# Nanobody substitutions against a DUF3227 domain-containing protein

The surface covered by this nanobody consists of helical segments and adjoining loop glycines, with hydrophobic side chains lying among serines and charged residues. It belongs to a DUF3227 domain-containing protein from unclassified Nitrososphaerota. All structures and outcomes here are computed predictions, untested by experiment.

Target sequence: MRLSKDVDASRDIIASLEKHGFNKVRKGLVSVAIEKALLDIGNGPYDKVVEELHKRYNCYLTDCYEHPEYLKQILEELFGSSHKVIIYAIQKTLKEFSGQEQIARFLQLISK

Starting nanobody: EVQLVESGGGVVQPGRSLRLSCAASGFSVSDDLMHWVRQAPGKGLEWIGNIFRNGATGYNPSLKSLVTISRDDSTNTLYLQMNSLRAEDTAIYYCAKGVGFGPDPSLLRYLDYWGKGTLVTVSS

Numbering is sequential along each chain, without an antibody scheme, and residues are the binder's unless assigned to the target. Each variant is compared with the parent sequence, the best design so far.

## F52V+K97E+L107W

In our computational screen, F52V+K97E+L107W is predicted to weaken binding greatly. In the parent sequence, F52 in CDR2 rests on target K48 and L78. In CDR3, K97 grazes target S81 and S82, and L107 meets target I41 and G42. The variant cannot be placed reliably, and the lost ring, reversed charge or added bulk could each be responsible.

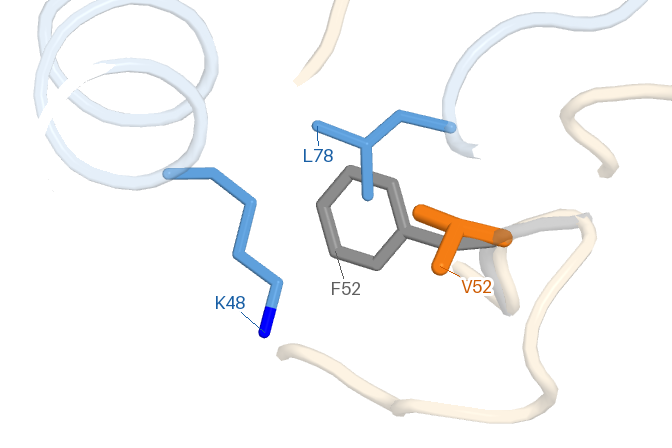
F52V overlaid on the parent pose near target K48 and L78, with the old side chain gray, the new orange and target residues blue. In every panel, a dashed line is a polar contact in that particular model; the text goes by what most predictions agree on, which may be fewer bonds.

## L33A+N54S+V99P

With L33A+N54S+V99P, modelled binding appears sharply diminished. L33 in CDR1 normally touches target F79, N54 shares a backbone hydrogen bond with target E77, and V99 sits among target I41, F79, S82 and V85. No dependable pose emerges. Alanine may leave a gap, or proline may distort CDR3.

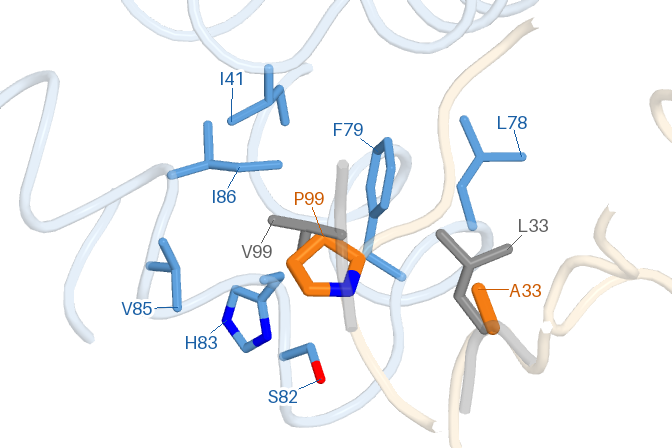
V99P and L33A overlaid on the parent pose near target I41, F79, S82 and V85.

## F101I

The predicted affinity with F101I trails that of the parent sequence. F101 in CDR3 lies against target G44 and P45 and forms a backbone hydrogen bond with target I41. Isoleucine's contacts are uncertain, but a branched side chain may cover this glycine-proline surface less well than a flat ring.

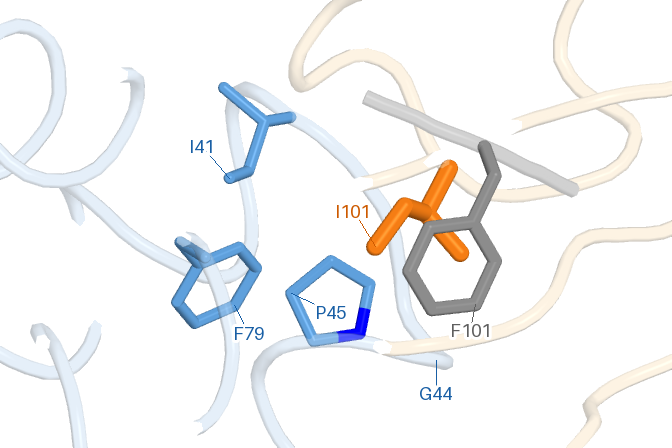
F101I beside target I41, G44, P45 and F79.

## V99K+F101L+Y110R

V99K+F101L+Y110R seems to hurt predicted binding badly. It puts a charge at the largely hydrophobic V99 site and removes two rings, including that of Y110, which lies against target D40 and I41 and hydrogen-bonds to the former's backbone. Burying lysine could be costly, although without a trustworthy pose the cause stays open.

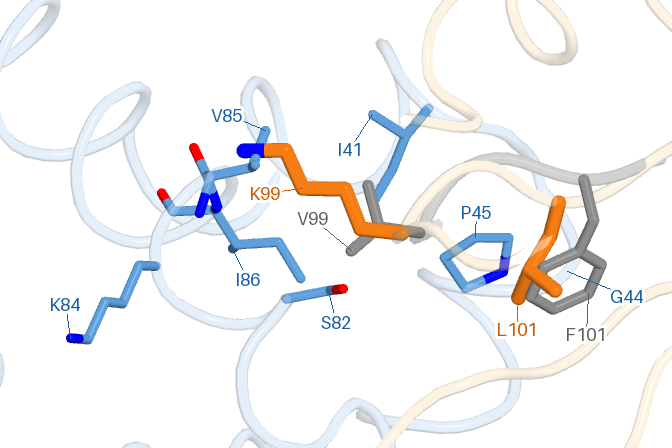
V99K and F101L overlaid on the parent pose near target I41, G44, P45 and V85.

## R53Q

The screen predicts that R53Q weakens binding. R53 in CDR2 runs along target E77, L78 and G80, hydrogen-bonding to the backbones of target E76 and L78. The shorter, neutral glutamine may not reproduce this arrangement, but its placement is unresolved.

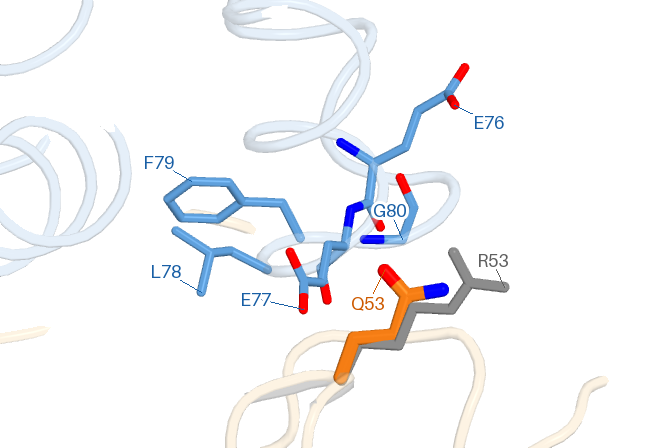
R53Q overlaid on the parent pose near target E76 through G80.

## G98Q

In the presence of G98Q, computed binding appears much diminished. G98 in CDR3 only brushes target S82, and the variant has no convincing pose. Glycine may be needed because space is tight or because the loop depends on its backbone freedom.

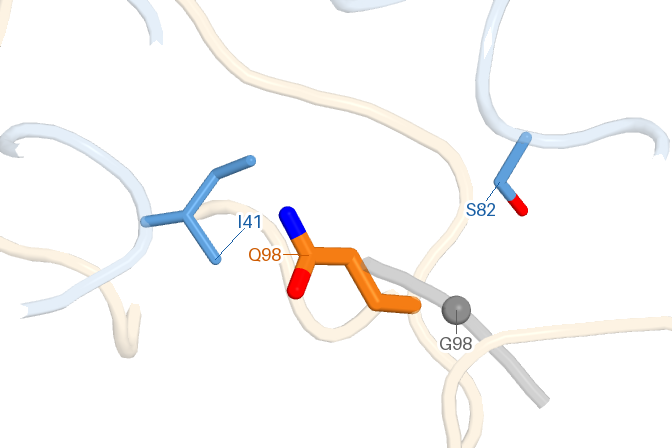
G98Q beside target I41 and S82.

## D32L+F52V+V99Y

The affinity expected from D32L+F52V+V99Y falls far below that of the parent sequence. D32 in CDR1 hydrogen-bonds to target S81 and the backbone of target S82, which a leucine side chain cannot do. Position 52 also loses its ring, and tyrosine may crowd the V99 site. The model settles on no clear arrangement.

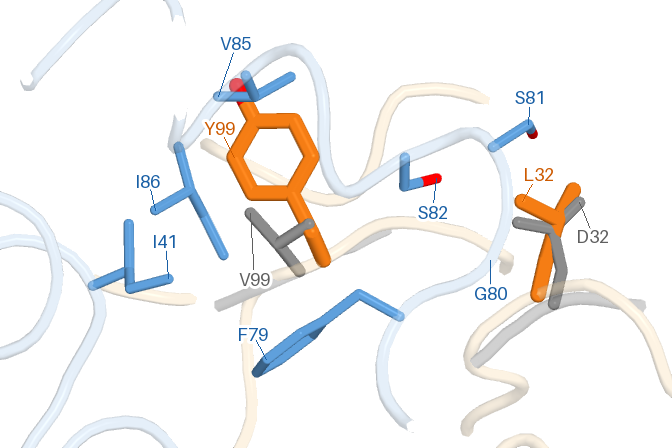
V99Y and D32L overlaid on the parent pose near target I41, F79, S81 and S82.

## L33F

L33F seems to hurt modelled binding severely. Leucine rests against target F79, whereas the phenylalanine variant cannot be positioned with confidence. Two aromatic rings can pair favorably, but this site probably lacks room for the larger side chain.

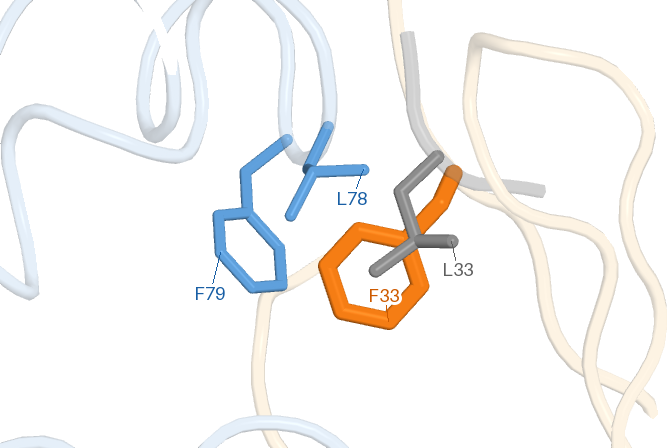
L33F beside target L78 and F79.

## L33V+F52Y+Y110K

In our screen, L33V+F52Y+Y110K is predicted to strengthen binding greatly, and this variant becomes the parent sequence. The smaller V33 still meets target F79. Y52 keeps target K48 and L78 and also reaches target F79. K110 gives up tyrosine's contacts, retaining only a glancing approach to target D40.

Unchanged residues adjust too. F101 trades target G44 for packing against target I41 and F79, and the D31 backbone gains a hydrogen bond to target S81. D32 loses its two original hydrogen bonds, though it bonds to the side chain of target S82. Closer packing around target F79 plausibly explains the gain, but no single substitution can be credited.

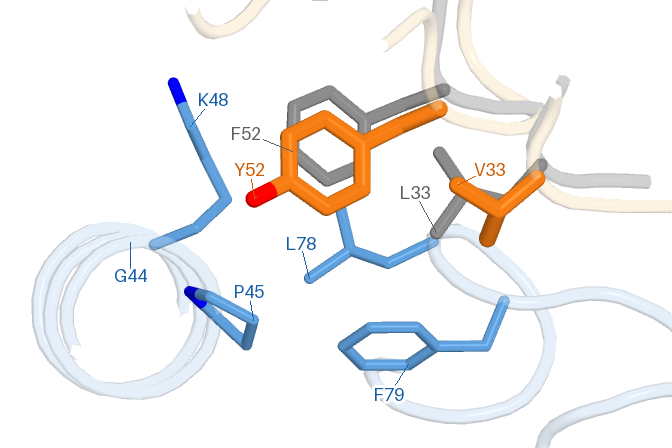
F52Y and L33V beside target K48, L78 and F79.

## V33A+Y52F+N54T

With V33A+Y52F+N54T, predicted binding appears greatly reduced. The nanobody adopts a different pose: A33 and F52 now contact target I41, and T54 makes its backbone hydrogen bond with target D40 instead of target E77. All three positions leave their former partners, suggesting that together they help set the binder's orientation.

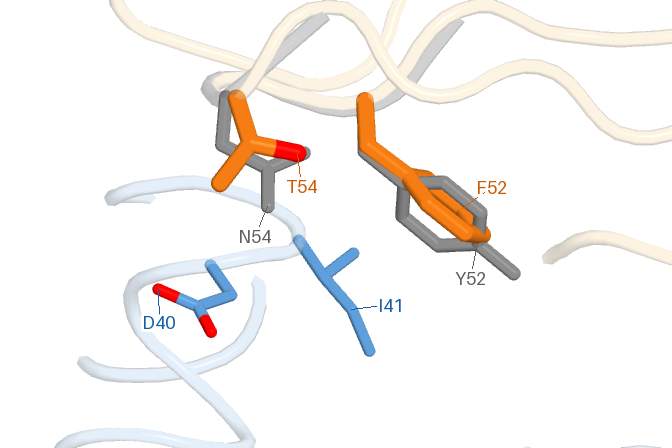
Y52F and N54T near target D40 and I41, with the parent binder overlaid on the new pose.

## F101W

The computed affinity with F101W lags far behind that of the parent sequence. Tryptophan keeps the backbone hydrogen bond with target I41 and still covers target P45 and F79, but no longer packs against target I41. Since isoleucine also fares worse here, the site seems to favor phenylalanine's particular size and shape.

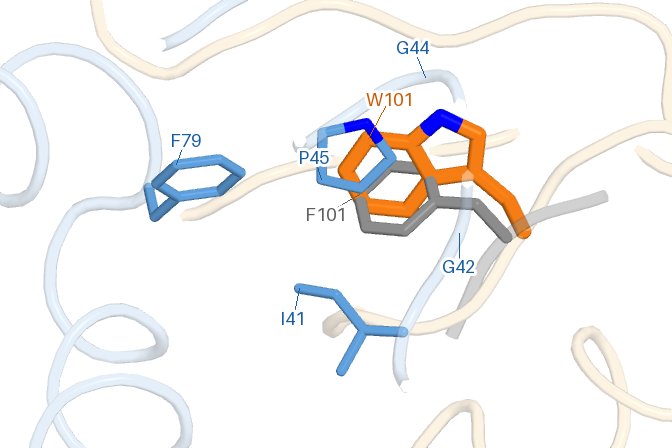
F101W beside target I41, P45 and F79.

## R53L

R53L seems to damage predicted binding heavily. Arginine contacts target E77, L78 and G80, while leucine yields no reliable pose. A branched hydrophobic group may fit poorly beside the target's glutamate and exposed backbone.

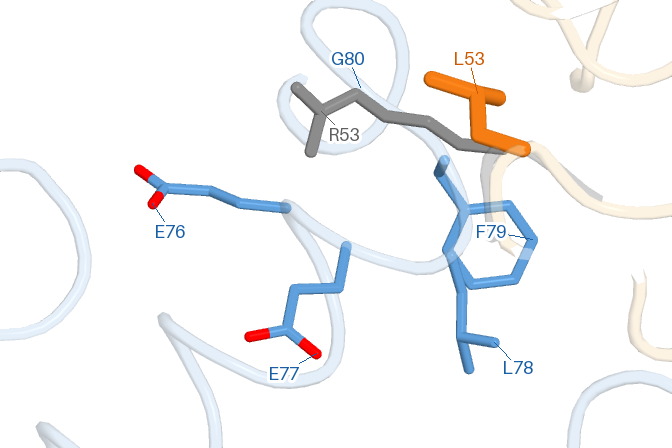
R53L beside target E76 through G80.

## Y52F+R53K+G100I

Our screen predicts much weaker binding for Y52F+R53K+G100I. These substitutions remove a hydroxyl from the ring lying on target K48, L78 and F79, reshape the neighboring positive side chain, and add bulk where G100 skims target I41. Crowding in CDR3 is plausible, but the pose is uncertain and the effects cannot be separated.

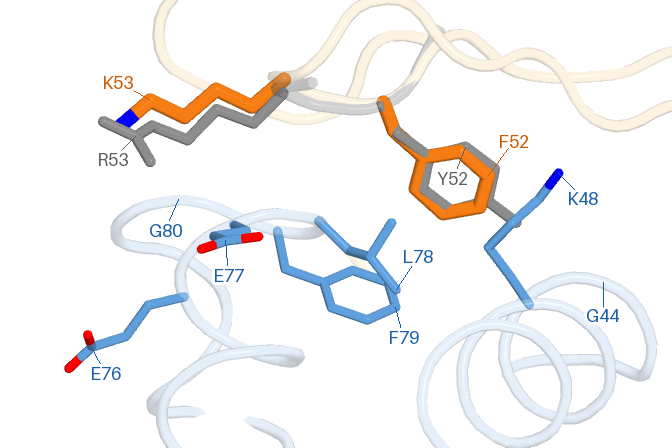
Y52F and R53K beside target K48, E77, L78 and F79.

## D32V+G98H+L107Y

In the presence of D32V+G98H+L107Y, modelled binding appears far weaker. Valine cannot make the side-chain hydrogen bond from D32 to target S82, and tyrosine enlarges L107, which lightly touches target D40, I41 and G42. No credible pose results. The outcome echoes G98Q, although histidine's own effect is not isolated.

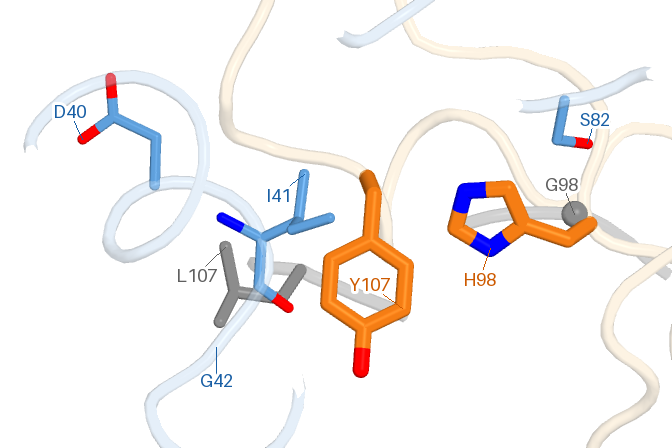
L107Y and G98H overlaid on the parent pose near target D40, I41, G42 and S82.

## R53A

The predicted affinity conferred by R53A exceeds that of the parent sequence, so this substitution is carried forward. Alanine sheds arginine's packing against target E77, L78 and G80 but keeps the backbone hydrogen bond with target L78. That bond may be what matters, with a small side chain accommodating it at little cost. The contacts do not explain why glutamine and leucine fare worse than the longer arginine.

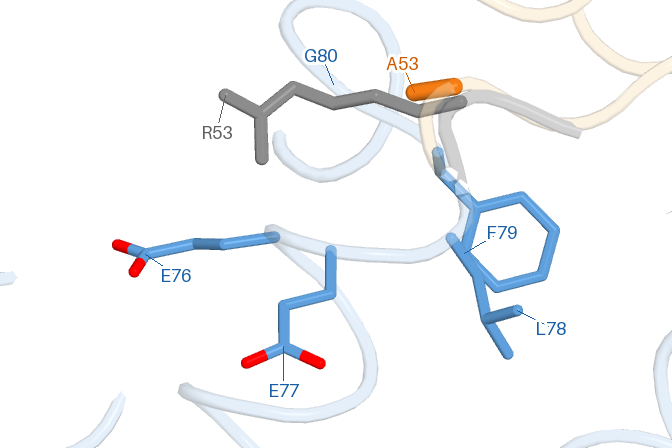
R53A beside target E76 through G80.

## D31T

D31T seems to hurt computed binding substantially. The backbone of D31 in CDR1 hydrogen-bonds to both the backbone and the side chain of target S81, and threonine keeps only the first bond. F101 also loses its packing against target I41 and F79, suggesting that a change in one loop can unseat another.

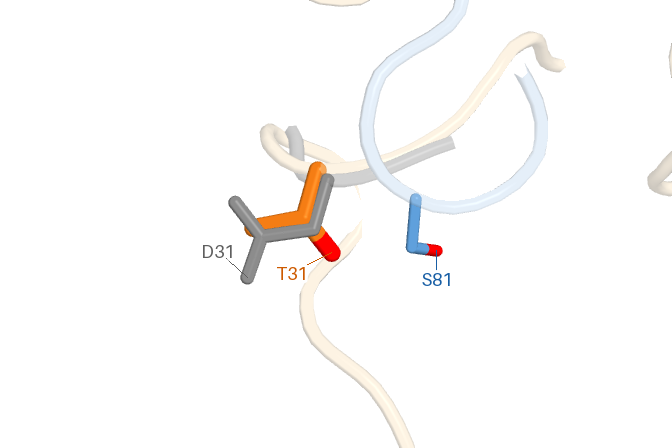
D31T beside target S81.

## L33V+F52Y+R53A+Y110K

The best design overall carries L33V+F52Y+R53A+Y110K. It is predicted to bind far better than the starting nanobody, and its interface is modelled with confidence.

Final sequence: EVQLVESGGGVVQPGRSLRLSCAASGFSVSDDVMHWVRQAPGKGLEWIGNIYANGATGYNPSLKSLVTISRDDSTNTLYLQMNSLRAEDTAIYYCAKGVGFGPDPSLLRKLDYWGKGTLVTVSS

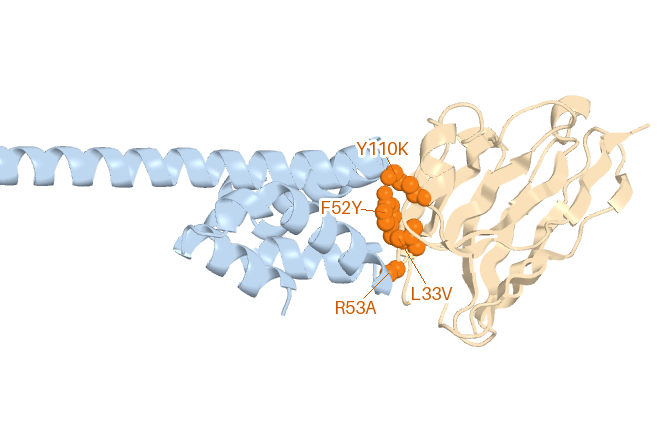
The whole final complex, with the target pale blue, the binder pale orange and side chains that differ from the start as orange spheres.

The predictions favor a closely fitted hydrophobic cluster around target F79 and I41: a compact valine at binder position 33, tyrosine at 52, valine at 99 and phenylalanine at 101. Support for the first three comes from combined substitutions. Around this cluster, D31 and D32 hydrogen-bond to target S81 and S82, while the backbones of A53 and N54 pair with target L78 and E77. Alanine is the preferred side chain among those tried at 53, and a ring at 110 appears dispensable.

The same predictions argue against phenylalanine at 33, isoleucine or tryptophan at 101, glutamine or leucine at 53, threonine at 31, and a large side chain in place of G98. They favor side chains sized to fit the hydrophobic patch while leaving the surrounding backbone hydrogen bonds intact.